Student: The target is an SMI1/KNR4 family protein from Bacillota: MKIELYEENQAICMEDIKDFEDKMHISLPKDYIAFMLCQNGGNPKVCEFELPDKSNCSVVNEFYPIGSMENNLYKMNYLEDYSDGFIAIGDDSCGNEILLKVNGENIGEIYFYDHDVDPEEENNMHYLAKSLTDFLKLLK

The starting minibinder is: MSEELRDRYRRAYNRAVKEAKQQIRERYESKPGPSPRFRREYRRELRSVFRALYEAYLRALREAEEQ

Folding the sequences together gives this model.
């Protein structure tokens, strides 16, 4: 699936994907790999999404690229532990994150990580879609 | 307003957010302790700057459309 971006990052190949997987000790879902090979991250033009409860909306800021740039996928994740087998694949206009399940149950699921919520008081993680492909279809 | 002009405002916003994130992250990565993601100070500053940039961007779009 291809989306409209403001700028395309340098294209990558499977060797770049395998290098990232090796560094992080994970396996990426097939549809995410296909997306990254087609379009290596970037800032989507159609970027608004609603949370499942419809009381909140957000705007995707960027999907993190693989490569040597400052905002690369490895740099955004290598010191982080989002728990329960997630990595961050992008962020929103408020500094919250879009997460991808890469280990355990429901691999491929997309979540929203809300830093404005105290996790001791409220659930700070919100299910968005069963896959990246489905999440991209929700953007308006 | 033209799509080209709207794209120009969004590209400027994208650049500003990228620069701000990098500058903020560099300051907190130089400090001992946990990674920036888990520092309350980092998150407060990040959210404040991101919100301000997004609001400024939306304001610029509104003003341009009203002209």
């Amino acid at each position: 699936m291809k989306i409209e971006l403001y700028e395309e990052n340098q294209a990558i190949c499977m060797e770049d994907i395998k290098d990232f997987e090796d560094k992080m000790h994970i396996s990426l879902p097939k549809d995410y790999i296909a997306f990254m090979l087609c379009q290596n991250g970037g800032n989507p033009k159609v970027c608004e999404f609603e949370l499942p409860d419809k009381s909140n909306c957000s705007v995707v800021n960027e999907f993190y690229p693989i490569g040597s740039m400052e905002n690369n996928l490895y740099k955004m994740n290598y010191l982080e532990d989002y728990s329960d087998g997630f990595i961050a694949i992008g962020d929103d206009s408020c500094g919250n994150e879009i997460l991808l399940k890469v280990n355990g149950e429901n691999i491929g699921e997309i979540y929203f990580y809300d830093h404005d919520v105290d996790p001791e008081e409220e659930n700070n993680m919100h299910y968005l879609a069963k896959s990246l492909t489905d999440f991209l279809k929700l953007l308006k | 307003m033209s799509e080209e002009l709207r794209d120009r405002y969004r590209r400027a916003y994208n650049r500003a957010v990228k620069e701000a994130k990098q500058q903020i992250r560099e300051r907190y990565e130089s400090k001992p302790g946990p990674s920036p993601r888990f520092r309350r100070e980092y998150r407060r500053e990040l959210r404040s700057v991101f919100r301000a940039l997004y609001e400024a961007y939306l304001r610029a779009l509104r003003e341009a459309e009203e002209q």

How does it sit?

Tutor: Two helices meet the target. On the first, binder Asp7, Arg10 and Arg11 surround target Tyr6, while Lys21 pairs with target Glu62 and Asp91. On the second, Phe50 covers target Ser93, Cys94 and Gly95, and arginines reach nearby acidic residues. All structures and outcomes here are computed, not measured.

Student: How does the F50W, R51Q mutant compare with this template?

Tutor: It is predicted to bind far more weakly, with no reliable pose. Tryptophan may crowd the target's Ser93–Gly95 loop, but Arg51, which grazed that loop, changes too.

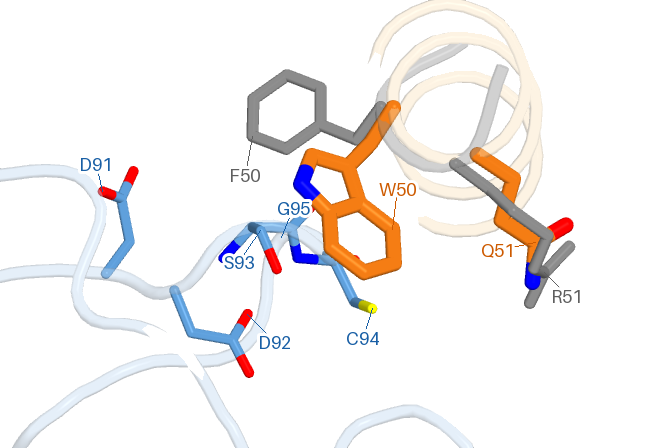
F50W and R51Q overlaid on the earlier pose near target Asp91–Gly95, with old side chains gray, new ones orange and target residues blue. These views use one predicted model apiece and draw its polar contacts as dashes; the discussion ignores those that don't recur across predictions.

Student: What happens with S35R and L46F?

Tutor: Binding probably deteriorates sharply, and placement becomes uncertain. Ser35, in the binder's loop, hydrogen-bonded to target Glu80, while Leu46 brushed target Gly95. Either larger replacement might fit poorly.

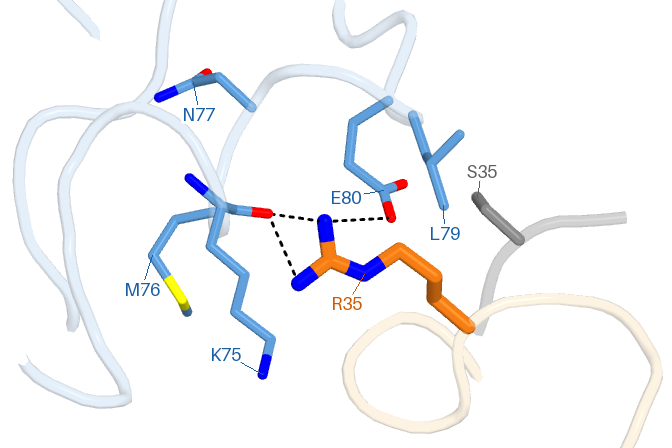
S35R near target Lys75, Met76 and Glu80.

Student: Is binding diminished with N14Q and R37N?

Tutor: Yes, greatly, in a prediction that finds no dependable pose. Binder Asn14 rested on target Asn43, and Arg37 paired with target Glu80 and Glu97. Losing that positive charge may contribute.

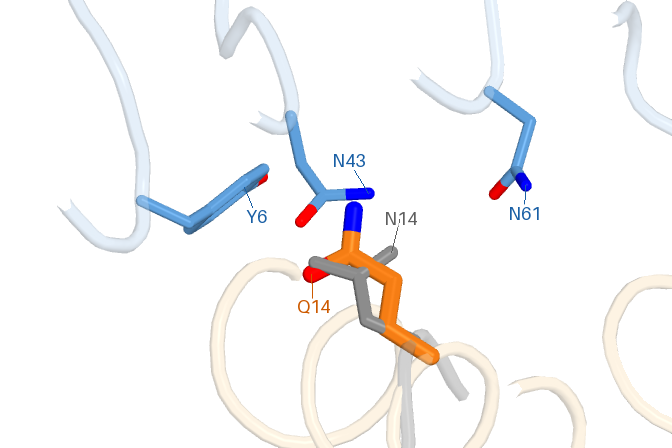
N14Q near target Tyr6, Asn43 and Asn61.

Student: Is binding preserved with E29R and F50T?

Tutor: No, predicted binding falls steeply, and docking is unresolved. Position 29 now brings positive charge near target Lys75, and threonine offers less cover for the Ser93–Gly95 loop. Either could matter.

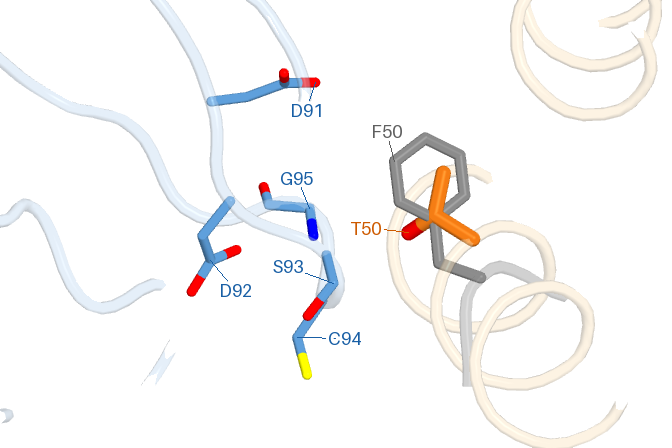
F50T beside target Asp91–Gly95.

Student: Would R10K, K21S and R25Q be a step backward?

Tutor: Yes, modelled binding worsens greatly, with no trustworthy pose. Binder Arg10 lay against target Tyr6. Neutralizing Lys21 and Arg25 rules out their salt bridges to target Glu62, Asp91 and Glu80, a plausible cost.

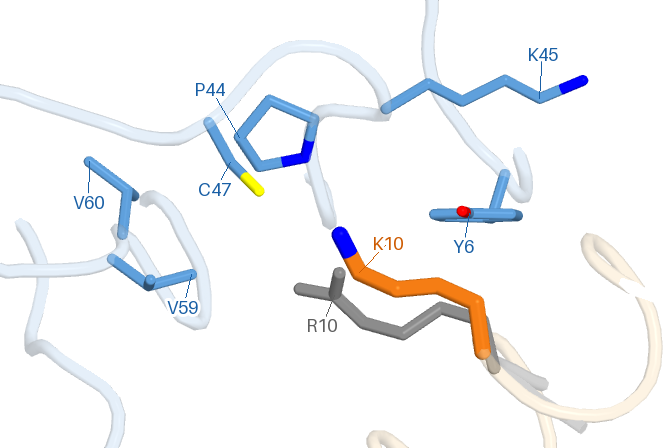
R10K overlaid on the earlier pose near target Tyr6 and Lys45.

Student: How does the E26N, R51K mutant compare?

Tutor: It is predicted to bind more tightly and becomes the template. Where Arg51 only skimmed target Ser93, lysine packs against Cys94 and forms a salt bridge with Asp116. That suggests a better fit, although position 26, with no lasting contact before or after, might also help by shedding negative charge.

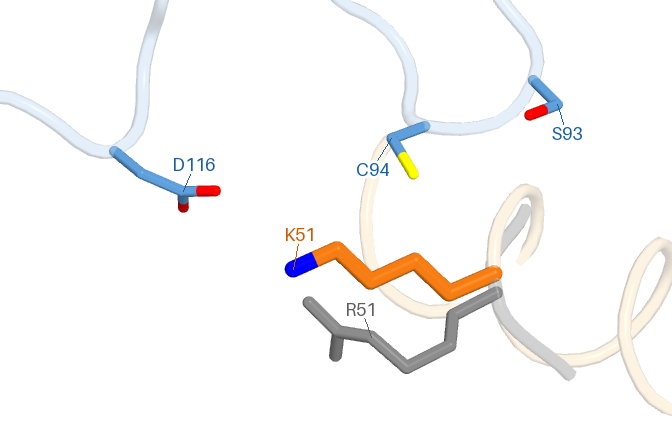
R51K with target Ser93, Cys94 and Asp116.

Student: What happens with F38Y and F50N?

Tutor: Binding probably deteriorates sharply. Binder position 38 stays off the interface, while Asn50 keeps target Cys94 and Gly95 but loses Ser93. Reduced coverage may outweigh new contacts elsewhere, including binder Lys18's hydrogen bond to target Asn43.

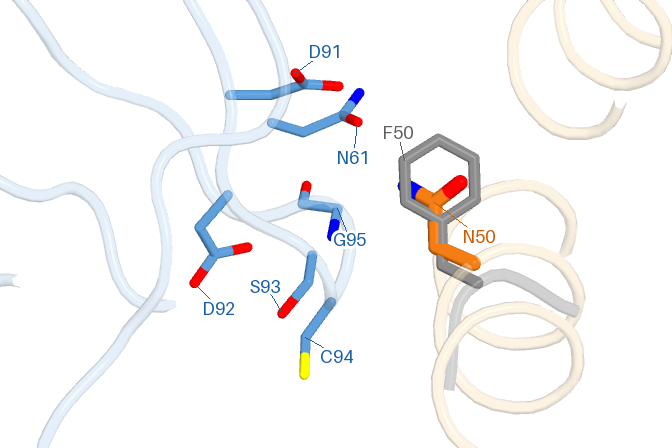
F50N beside target Asp91–Gly95.

Student: Is binding diminished with R10Y and R47K?

Tutor: Yes, severely by prediction, with no settled pose. Binder Arg47 hydrogen-bonded to target Cys94's backbone, packed against Gly95 and His115, and paired with Asp116. Keeping its charge does not protect this mutant, though the new ring near target Tyr6 could be responsible.

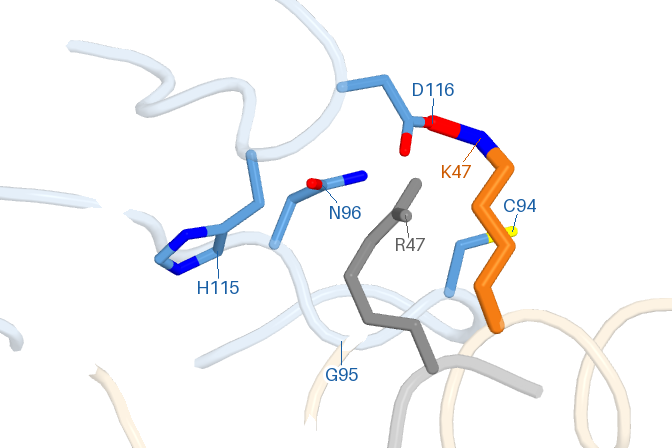
R47K near target Cys94, His115 and Asp116.

Student: Is binding preserved with D7Y, F38L and R47F?

Tutor: No, it is expected to drop heavily, and the pose is undetermined. Tyr7 cannot keep the binder's salt bridge to target Lys45, and rigid Phe47 may fit poorly beside target His115. Position 38 had no regular target contact.

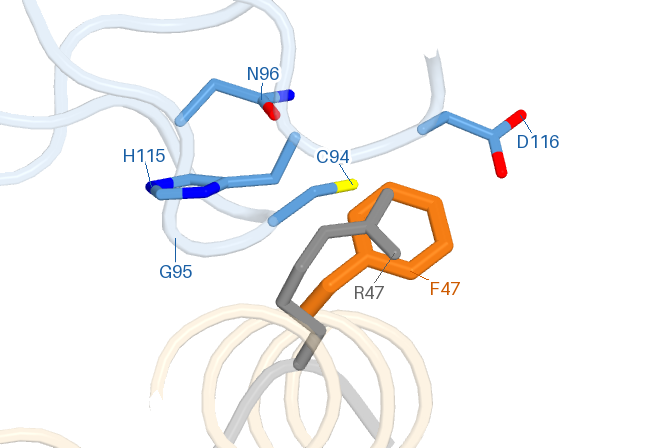
R47F near target Gly95, His115 and Asp116.

Student: Would K18Y, Q22V and R25L be a step backward?

Tutor: No, a predicted step forward, and all three enter the template. Tyr18 reaches target Asn71, where lysine had no stable contact. Val22 and Leu25 keep the packing against target Glu70 and Met76, respectively, and binder Tyr42 gains target Leu79. A more hydrophobic first helix seems to suit this surface, though the credit cannot be divided.

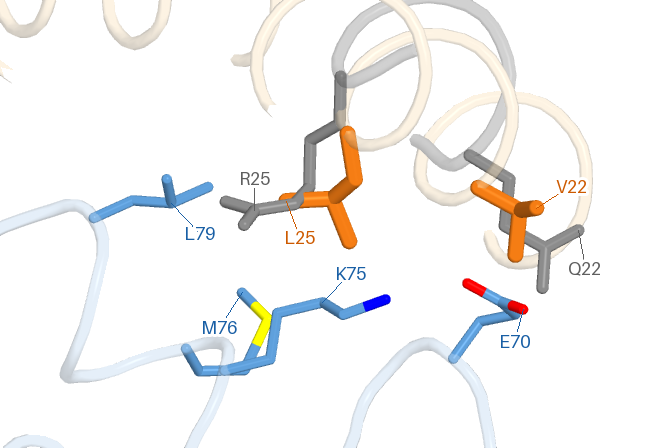
R25L and Q22V with target Glu70, Lys75, Met76 and Leu79.

Student: How does the R43N, Y54H mutant compare?

Tutor: It is predicted to bind far more weakly, without a convincing pose. Binder Arg43 bridged target Glu80 and Glu97 and hydrogen-bonded to Tyr82, His115 and the Gly95 backbone. Short, neutral asparagine is unlikely to span that network. Tyr54's packing on target Ser93 may also suffer.

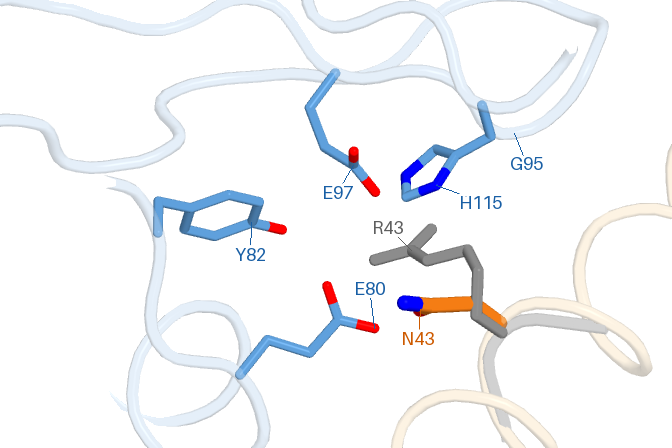
R43N overlaid on the earlier pose near target Glu80, Glu97 and His115.

Student: What happens with R39M and F50L?

Tutor: Binding probably deteriorates. Met39 gains packing on target Leu79 and Glu80, which arginine only brushed. But Leu50 merely grazes the loop that phenylalanine covered, and binder Lys21 loses target Met76. Those losses may outweigh the gain.

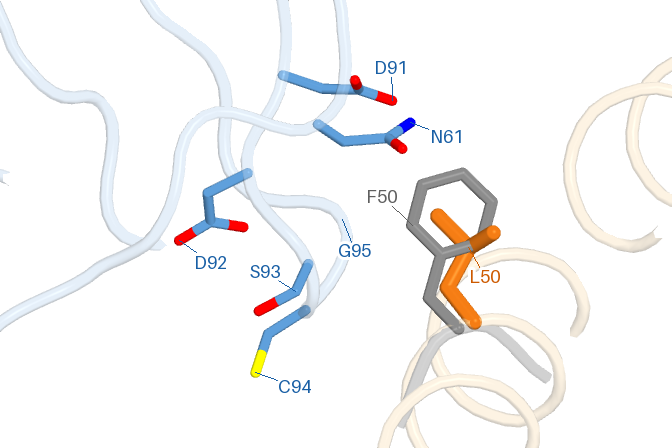
F50L beside target Asp91–Gly95.

Student: Is binding diminished with Y13W, Y42V and R47Y?

Tutor: Yes, computed binding is much weaker. Trp13 gains packing on target Asn61 and Ser93, but Val42 loses Leu79. Tyr47 trades the salt bridge with target Asp116 for a hydrogen bond and gives up Gly95 and His115. Binder Lys51 also loses Asp116, and Phe50 loses Ser93, so the ring may disturb its neighbors.

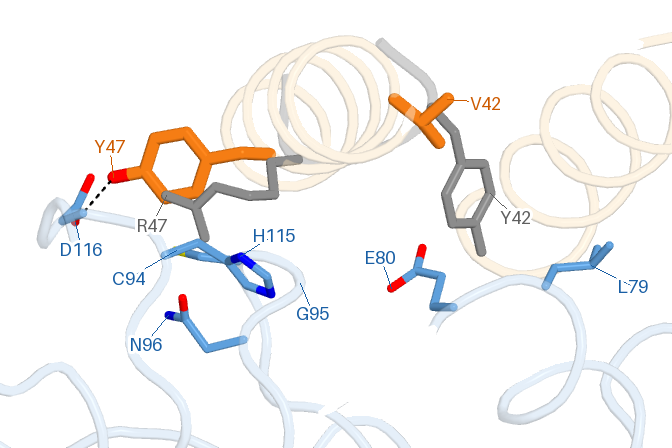
R47Y and Y42V near target Leu79, Cys94 and Asp116.

Student: Is binding preserved with E29I and R47M?

Tutor: Preserved and improved, by prediction, so both join the template. Glu29 paired with target Lys75 but sat near negative Glu70. Isoleucine instead packs against target Tyr78 and Leu79, and binder Asn26 gains a hydrogen bond to Glu70. Met47 keeps target Gly95 and His115 while losing arginine's polar bonds, which appear dispensable in this combination.

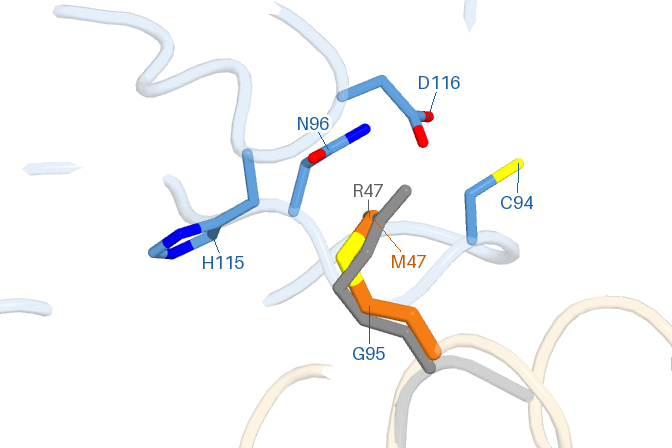
R47M with target Gly95, His115 and Asp116.

Student: Would L5T and R10A be a step backward?

Tutor: More like standing still in the predictions, so the template stays. Binder position 5 remains away from the target, Ala10 still touches target Tyr6, and binder Asp7 regains its salt bridge with Lys45. Arginine seems unnecessary at 10.

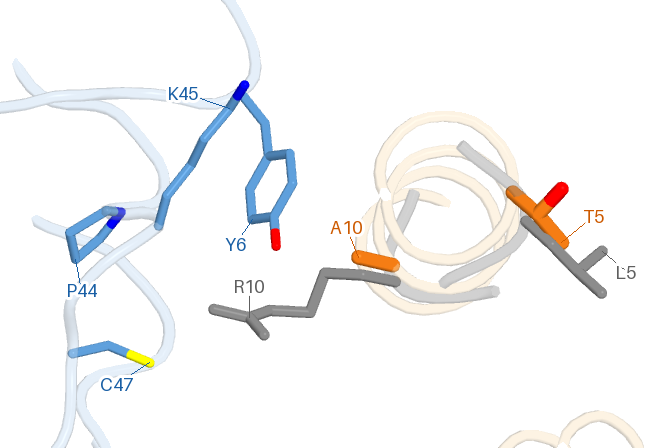
R10A and L5T, shown with target Tyr6 and Lys45.

Student: How does the R10A, R39V, F50Q mutant compare?

Tutor: It is predicted to bind about as well as the template, and is not adopted. Ala10 keeps target Tyr6, while Val39 exchanges a hydrogen bond to target Leu79's backbone for packing on Glu80. Gln50 touches target Cys94 and hydrogen-bonds to Asp91 and the Asp92 backbone. Those bonds may compensate for the missing ring.

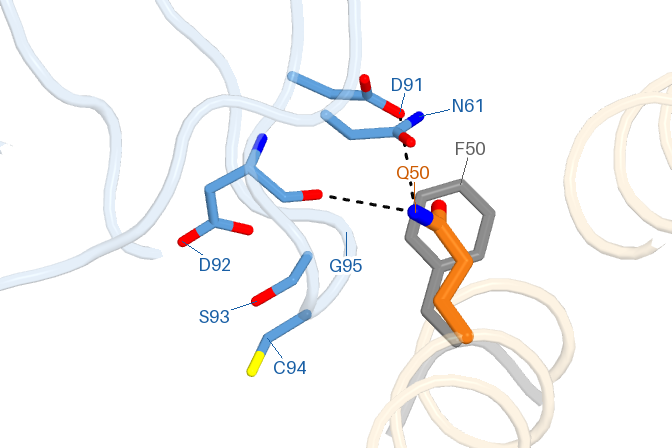
F50Q with target Asp91, Asp92 and Cys94.

Student: Which design is best overall?

Tutor: The template carrying K18Y, Q22V, R25L, E26N, E29I, R47M and R51K. It has a confidently modelled interface and far better predicted binding than the start: MSEELRDRYRRAYNRAVYEAKVQILNRYISKPGPSPRFRREYRRELMSVFKALYEAYLRALREAEEQ

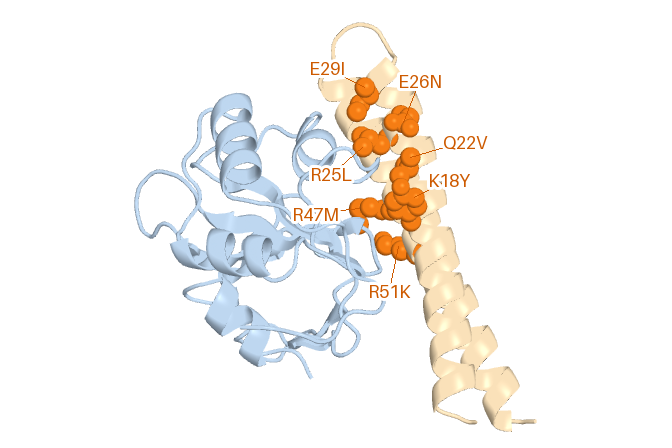
The final complex, with target pale blue, binder pale orange and side chains differing from the start as orange spheres.

Student: What does this target want from a binder?

Tutor: The predictions favor hydrophobic packing combined with well-placed positive charges. Binder Leu25, Ile29 and Tyr42 cover the target's Met76, Tyr78 and Leu79 patch, with Tyr18, Val22 and polar Asn26 around target Glu70 and Asn71. Binder Lys21 meets target Glu62 and Asp91, Arg43 meets Glu80 and Glu97, and Lys51 meets Asp116.

Beside the target's Asp91–Gly95 stretch, they favor Phe50's broad packing, with hydrogen-bonding glutamine a possible alternative, flanked by flexible Met47 and aromatic Tyr54. Position 10 can be small.

They discourage neutralizing 21 or 43, shrinking 42, putting rings at 47, and using tryptophan, threonine, asparagine or leucine at 50. Every mutant changes several residues, so these preferences remain inferences from combinations.